Q: The target is a bacterial MafI family immunity protein: MMNDYQKIENALGSLLAVLADSFTESEFNEVKEFIDAGEYGIALETLIDIIEDESKSISKEALLLAKKAGECMDMDSNTIEKRVSRYVKKTG

The starting nanobody, numbered sequentially along its chain, is: EVQLVESGGGVVQPGRSLRLSCAASGFKFNFYLMHWVRQAPGKGLEWIGNINPVGNTVYNPSLKSLVTISRDDSTNTLYLQMNSLRAEDTAIYYCARLPNYDGDDLDRDDPSGYWGKGTLVTVSS

A model of the two together, with the target as the first chain:
């Protein structure tokens, strides 16, 4: 069985990297601090709150990674999609 | 301007260890997933692995017992530790900031990627 924490950290870390151009340094560091502390649920919730509150423009890959991170933590991916799908920028 | 500068290459004896460094500038290094890639003489690019902003690493399965990737965000430096070097490890070693997350579509001419000039490691037999 693969290490569940490694799967979560891979998904959250990749998600944060994909958002590097959309997030401010303060926002990035806030989420990263929760990940470093092992507070993965809080990290994902904080990240989604930032997207919603600041109306961030995100990629489809960011949406997919957010859903993947939630799945690794046994969260409902449909709930995550409902919250963030409207922020996905249209492909050109 | 994004710059990546590798160092630490040279001639080493088989069985020895070597640590390569990559100095990053011109971007917020701690925000990005960073890769190591190598190219042996006459061969194509071979992905070694990557490290994401939270320190999680993924390695090429054929190399994972031989290499360790680390980063120091306070000095904007990426590292590659290589152990038990063999002649087949002779290559130019590149650090890179790439748009993908798993080493797919390696292409040094792709403008979406940022590559260093590389550092040559020669393992003399």
């Amino acid at each position: 069985m693969m290490n569940d924490y490694q799967k979560i950290e891979n998904a959250l870390g990749s998600l944060l990297a994909v958002l590097a151009d959309s997030f401010t340094e303060s926002e990035f560091n806030e989420v990263k601090e929760f990940i470093d502390a092992g507070e993965y649920g809080i990290a994902l919730e904080t990240l989604i709150d930032i997207i919603e509150d600041e109306s961030k423009s995100i990629s489809k890959e960011a949406l997919l990674l957010a859903k993947k991170a939630g799945e690794c933590m046994d969260m409902d991916s449909n709930t995550i999609e409902k919250r963030v799908s409207r922020y996905v920028k249209k492909t050109g | 301007e994004v710059q990546l500068v590798e160092s630490g290459g040279g001639v080493v004896q088989p069985g020895r260890s070597l640590r390569l460094s990559c100095a990053a500038s011109g971007f917020k290094f701690n925000f990005y997933l960073m890769h190591w890639v190598r190219q042996a003489p006459g061969k194509g690019l071979e992905w070694i692995g990557n490290i994401n902003p939270v320190g999680n690493t993924v390695y090429n399965p054929s190399l994972k017992s031989l290499v360790t990737i680390s980063r120091d965000d306070s000095t904007n430096t990426l590292y590659l530790q290589m152990n038990s070097l063999r002649a087949e490890d002779t290559a130019i070693y590149y650090c890179a900031r790439l748009p993908n997350y798993d080493g797919d579509d390696l292409d040094r001419d792709d403008p979406s990627g940022y590559w260093g000039k590389g550092t040559l490691v020669t393992v003399s037999s």

A: Every structure and change in binding here is predicted, not measured.

Q: In round 1, does mutating the binder's Val54 to Phe gain or lose affinity?

A: It loses predicted affinity. Val54, in CDR2, rests against the target's helical residues Gly13 and Ile35. Phe also reaches target Glu9, Leu16 and Lys32, but the binder shifts, probably to accommodate the ring. New hydrogen bonds form, while binder Lys28 loses its salt bridge to target Glu25 and binder Tyr32 its hydrogen bond to target Asp21. The start remains the running best.

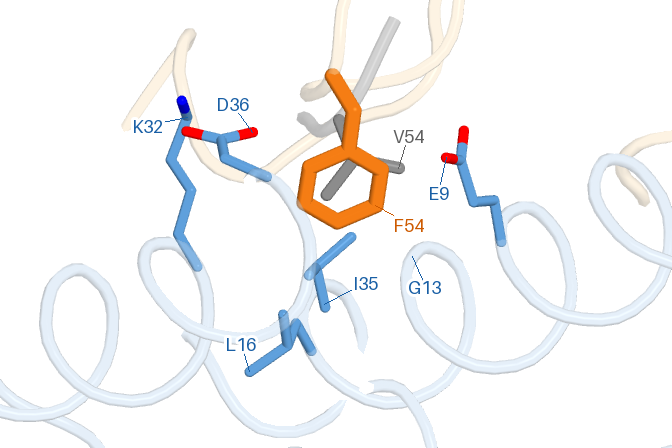
Val54 to Phe, with the old side chain gray, the new one orange, and target residues including Gly13, Lys32 and Ile35 blue. Here and below, any dashes link polar atoms that lie close in one sampled model; the text goes by what most predictions agree on, which may be fewer bonds.

Q: If I introduce Tyr32 to Ile and Tyr101 to Arg, does binding go down?

A: Yes, predicted binding drops. Tyr32, in CDR1, touches target Ala20 and hydrogen-bonds to Asp21, while Tyr101, in CDR3, lies against target Glu61. Ile cannot make that hydrogen bond, but the variant has no reliable placement, and neither mutation can be blamed alone.

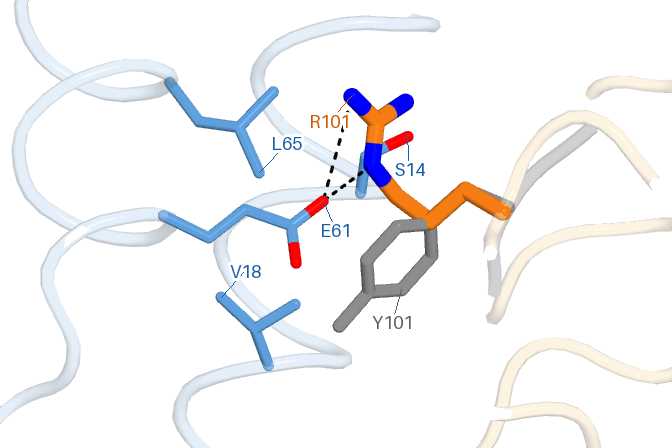
Tyr101 to Arg, beside target Ser14, Val18, Glu61 and Leu65.

Q: Does Tyr101 to Met reduce affinity?

A: No, predicted affinity stays about the same, so Tyr is kept. Met retains the contact with target Glu61 and adds Ser14 and Val18. The aromatic ring appears dispensable, though touching more residues brings no clear benefit.

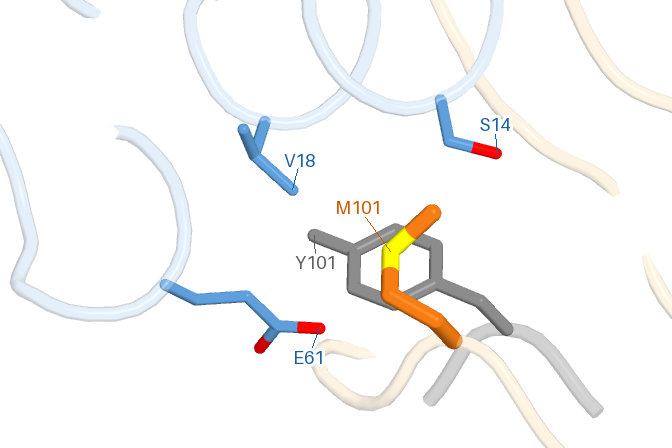
Tyr101 to Met, with target Ser14, Val18 and Glu61.

Q: Is Pro53 to Arg an improvement?

A: No, it is a large predicted regression. Pro53, in CDR2, nestles against target Ala17 and Phe28, and with Arg the binder cannot be placed confidently. A long, charged side chain probably fits poorly on this close, nonpolar patch, and proline may also help shape the loop.

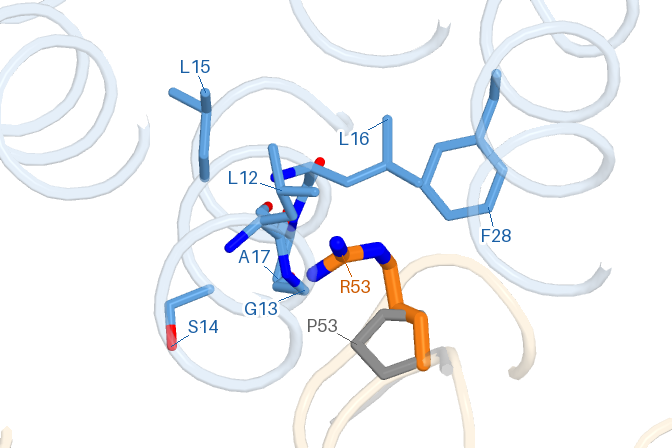
Pro53 to Arg, laid onto the earlier design's pose near target Gly13, Ala17 and Phe28.

Q: Does Phe31 to Lys gain or lose affinity against the running best?

A: It loses a great deal in the prediction. Phe31, in CDR1, sits against target Ala20, Glu25 and Phe28. Lys might seem a partner for Glu25, but no dependable binding arrangement emerges. Its charge probably suits the nonpolar Ala20 and Phe28 badly.

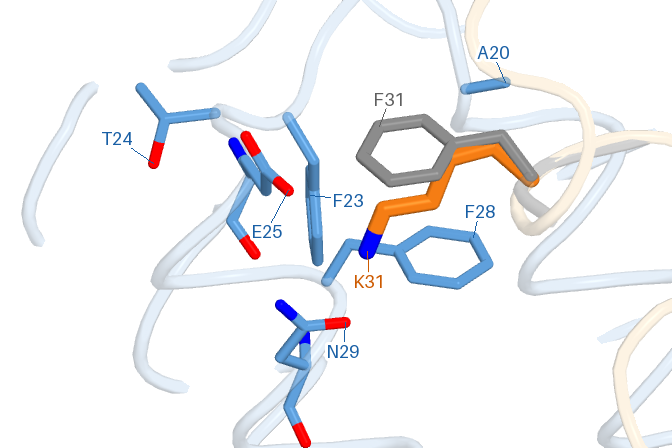
Phe31 to Lys, overlaid on the earlier pose beside target Ala20, Glu25 and Phe28.

Q: So if I introduce Phe31 to Val, does binding go down?

A: Yes, computed binding drops sharply, and the binder's position becomes uncertain. Val is nonpolar, but may be too short to span target Ala20, Glu25 and Phe28 as the ring does.

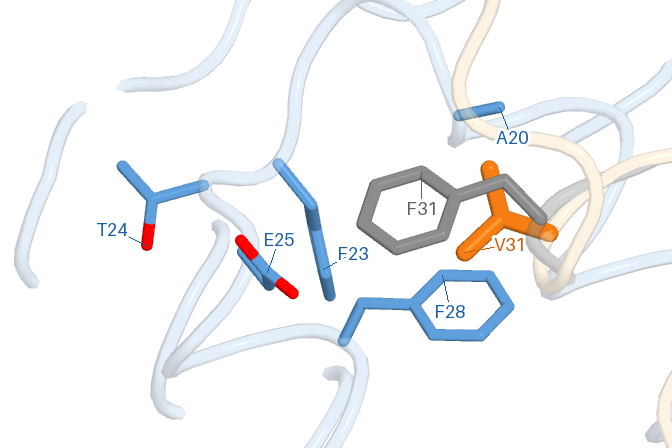
Phe31 to Val, overlaid on the earlier pose with target Ala20, Glu25 and Phe28.

Q: Does Phe31 to Ile reduce affinity?

A: Yes, it greatly reduces predicted affinity, again without a trustworthy pose. Hydrophobicity alone seems insufficient for the patch around target Phe28. Ile, like Val, branches next to the backbone, which may limit its reach or crowd the loop.

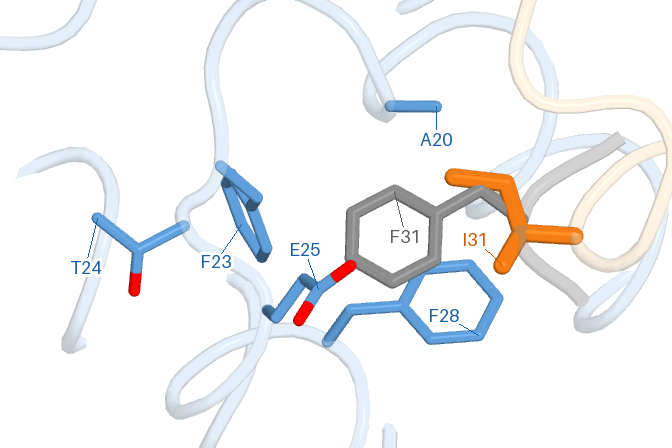
Phe31 to Ile, near target Ala20, Glu25 and Phe28.

Q: Does Phe31 to Gly with Val54 to Leu improve binding?

A: No, modelled binding is far worse, with no reliable contacts to inspect. Gly removes the side chain that meets target Ala20, Glu25 and Phe28, while Leu adds bulk near target Gly13 and Ile35. The earlier rounds make Gly a suspect, but the effects are not separated.

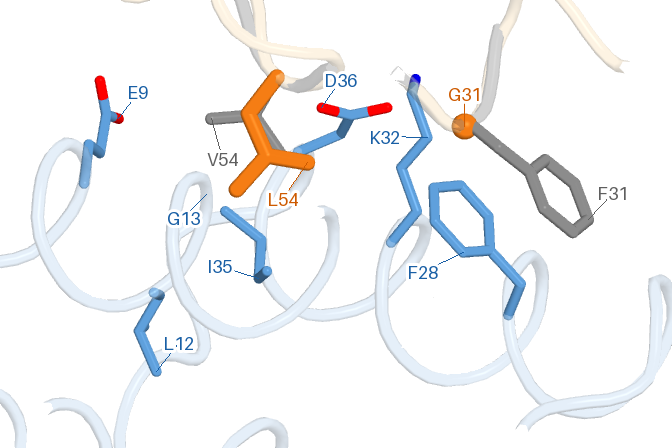
Phe31 to Gly and Val54 to Leu, laid onto the earlier pose near target Gly13, Phe28 and Ile35.

Q: Which way does Tyr101 to Glu move affinity?

A: It loses predicted affinity, so the start is still the running best. The variant's placement is uncertain, but Tyr101 lies against target Glu61, and another negative charge there would plausibly be repelled.

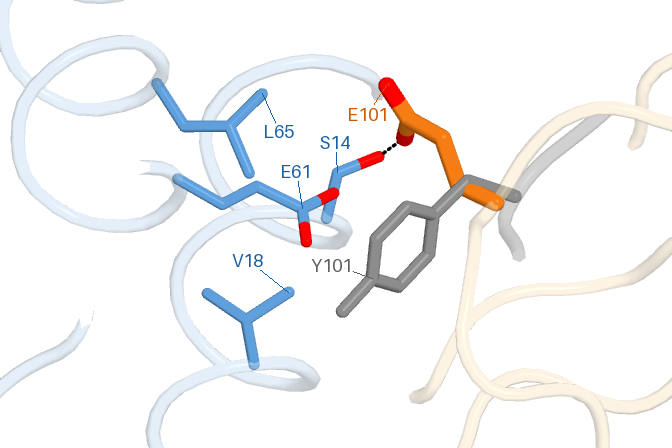
Tyr101 to Glu, with target Ser14, Val18, Glu61 and Leu65.

Q: If I introduce Tyr101 to Ile, does binding go down?

A: No, predicted binding goes up, and this becomes the running best. Ile keeps the contact with target Glu61 and adds Ser14 and Leu65. Met does not reach Leu65, so a compact nonpolar fit against that leucine may explain the difference.

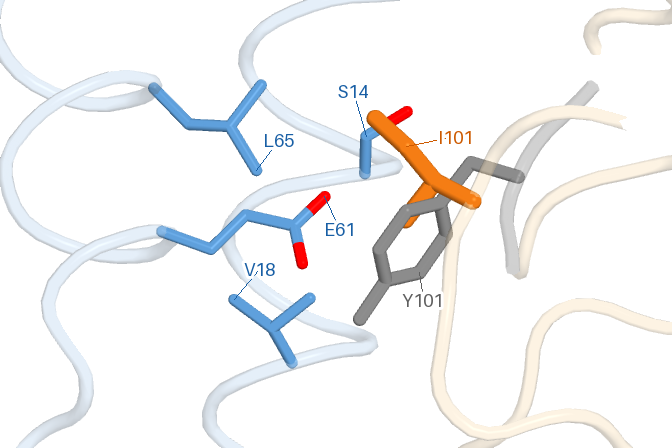
Tyr101 to Ile, among target Ser14, Val18, Glu61 and Leu65.

Q: With Ile101 carried forward, does Asp104 to Ser reduce affinity?

A: No, computed affinity is about unchanged, and Asp stays. Neither side chain at this CDR3 position makes a lasting contact with the target, which probably explains why removing the charge matters little.

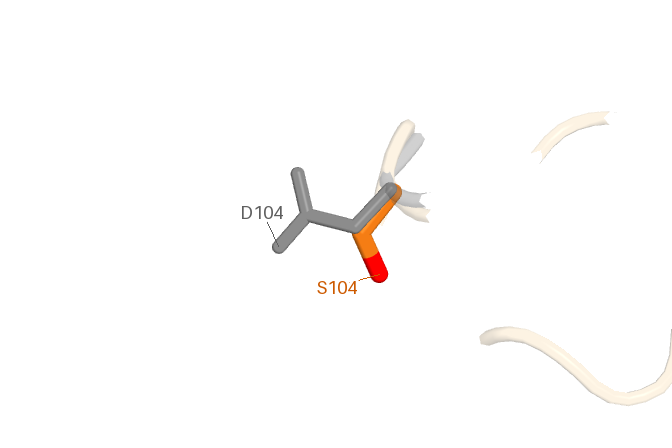
Asp104 to Ser, with no target residue close enough to draw.

Q: Does Phe31 to Met represent an improvement?

A: Yes, a predicted improvement, and Met31 joins Ile101 in the running best. Met touches target Ala20, Glu25 and Phe28 just as Phe does, so the contacts alone do not explain it. Being uncharged, unbranched and flexible, it may settle in more comfortably than Lys, Val, Ile or the rigid ring.

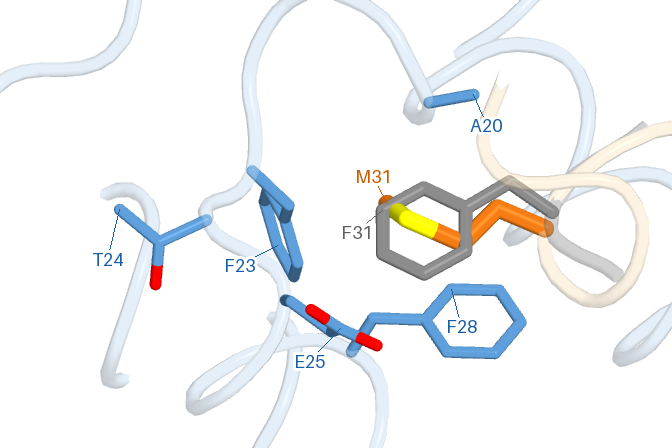
Phe31 to Met, beside target Ala20, Glu25 and Phe28.

Q: Does Lys28 to Asp gain or lose affinity?

A: It is predicted to lose heavily. Lys28, in CDR1, forms a salt bridge with target Glu25, whereas Asp keeps no stable contact. Binder Met31 also loses touch with Glu25, and binder Val54 with target Glu9, although binder Asn52 gains a hydrogen bond to target Asn10. Reversing the charge beside Glu25 is the likely cause.

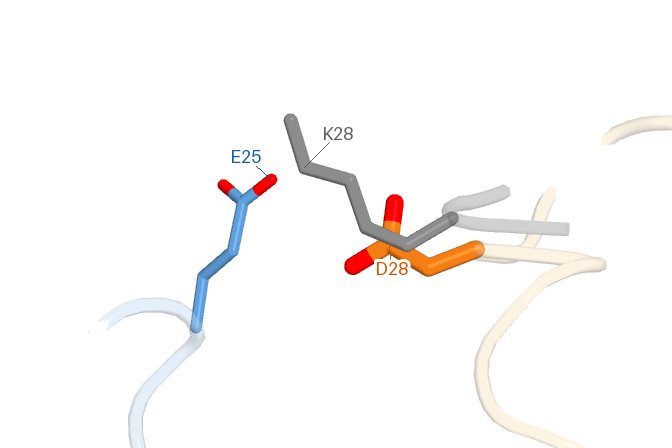
Lys28 to Asp, with target Glu25.

Q: If I introduce Asn52 to Ile and Asn56 to Ser, does binding go down?

A: Yes, modelled binding falls steeply. In CDR2, position 52 touches target Gly13 either way. Binder Asn56 lies against target Glu9 and Asn10 and hydrogen-bonds to the backbone of Gln6 and Asn10, whereas Ser only hydrogen-bonds to Asn10. Binder Val54 also loses target Glu9. That thinner network may be responsible, but neither mutation is tested alone.

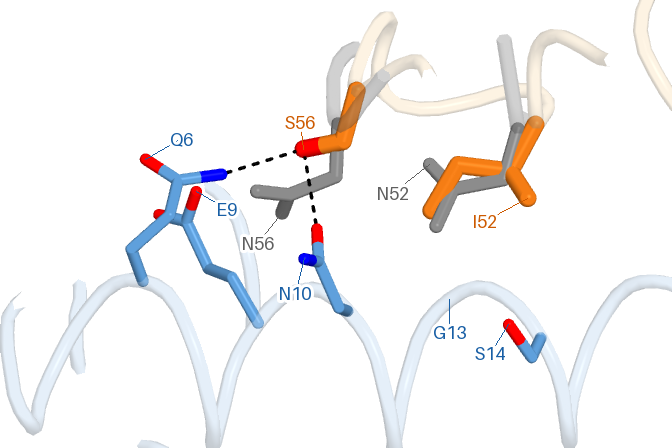
Asn52 to Ile and Asn56 to Ser, near target Gln6, Glu9, Asn10 and Gly13.

Q: Does Val54 to Ile together with Asn56 to Asp reduce affinity?

A: No, it raises predicted affinity, and both enter the running best. Ile54 keeps Val's contacts with target Glu9, Gly13 and Ile35 and adds Lys32. Binder Asp56 still hydrogen-bonds to the backbone of target Asn10, but loses the bond to Gln6 and brings a like charge near Glu9. Binder Leu33 also now meets target Ala17. Fuller packing may outweigh the repulsion, though each mutation's share is unknown.

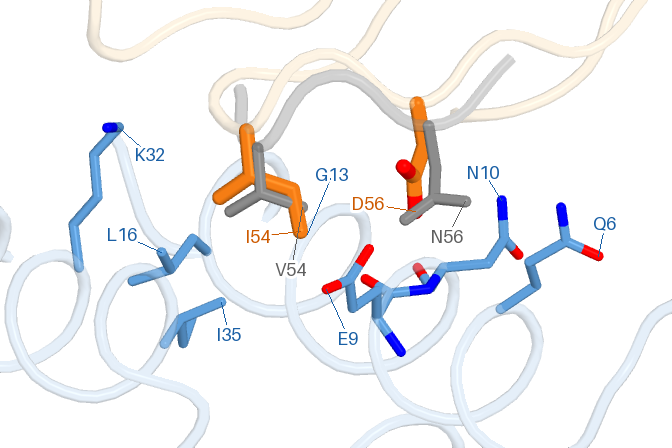
Val54 to Ile and Asn56 to Asp, with target Glu9, Asn10, Gly13, Lys32 and Ile35.

Q: Is Met31 to Phe with Ile54 to Val an improvement?

A: No, it is a large computed regression. The restored residues reach the same target partners, and Phe even adds Thr24. Elsewhere, binder Lys28 no longer nestles against target Glu25, nor binder Leu33 against target Ala17. The overall fit may be poorer, but the contacts explain the size of the loss only partly.

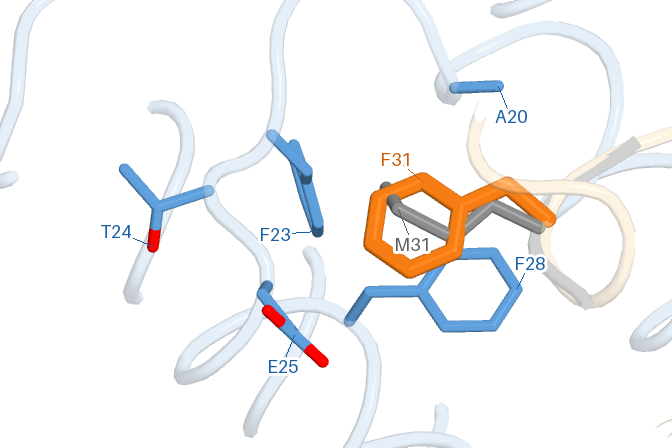
Met31 to Phe, near target Ala20, Thr24, Glu25 and Phe28.

Q: Does Leu33 to Val gain or lose affinity?

A: It loses a lot of predicted affinity. Both side chains at this CDR1 position touch target Ala17, but with Val, binder Ile101 trades target Leu65 for Val18. Leu33 may therefore help hold CDR3 in position.

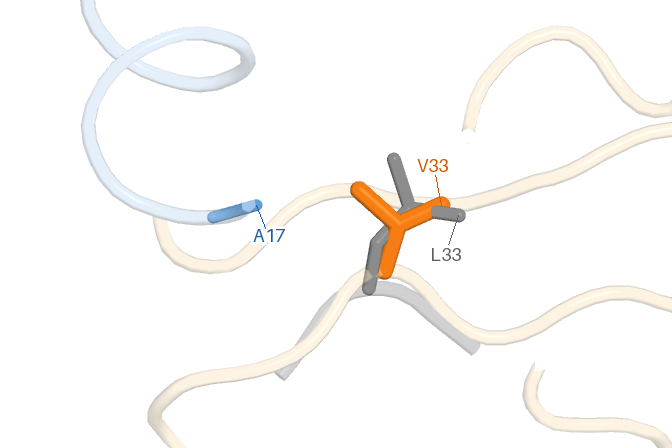
Leu33 to Val, beside target Ala17.

Q: If I introduce Leu33 to Ser and Asp56 to His, does binding go down?

A: Yes, it is expected to drop, so neither is kept. Ser33 only grazes target Ala17. Binder His56 contacts and hydrogen-bonds to target Asn10, removing both the contact and the like charge at Glu9. Lost nonpolar bulk at position 33 would fit the Val result, but the pair leaves the cause open.

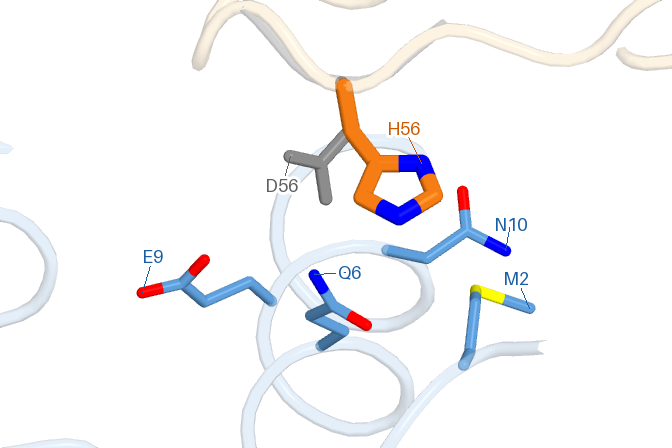
Asp56 to His, with target Met2, Gln6, Glu9 and Asn10.

Q: Which design is best overall?

A: The round 15 design, carrying Phe31 to Met, Val54 to Ile, Asn56 to Asp and Tyr101 to Ile. Its predicted binding is far better than the start's, and its interface is modelled with confidence.

Its sequence is: EVQLVESGGGVVQPGRSLRLSCAASGFKFNMYLMHWVRQAPGKGLEWIGNINPIGDTVYNPSLKSLVTISRDDSTNTLYLQMNSLRAEDTAIYYCARLPNIDGDDLDRDDPSGYWGKGTLVTVSS

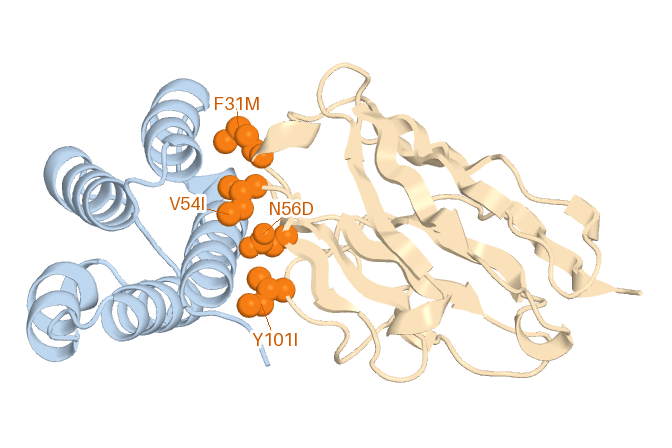
The whole final complex, with the target pale blue, the binder pale orange, and side chains that differ from the start as orange spheres.

Q: What does this target want from a binder?

A: The predictions favor well-fitted nonpolar side chains against its helices. These are binder Met31 on target Ala20, Glu25 and Phe28; binder Pro53 on target Ala17 and Phe28; binder Leu33 on target Ala17; and binder Ile101 on target Ser14, Glu61 and Leu65. Binder Ile54 and Asp56 are favored as a pair, the first reaching target Gly13, Lys32 and Ile35, the second bonding to the backbone of target Asn10.

They also favor a positive binder Lys28 opposite target Glu25. The best design keeps Tyr32 bonded to target Asp21 and Asn52 against target Gly13, though neither is varied alone.

On the binder, the predictions argue against acidic residues at 28 or 101, a charge or a branch next to the backbone at 31, Arg at 53, Phe at 54, and shortening Leu33. Shape seems to matter as much as hydrophobicity, and extra contacts alone do not ensure better predicted binding.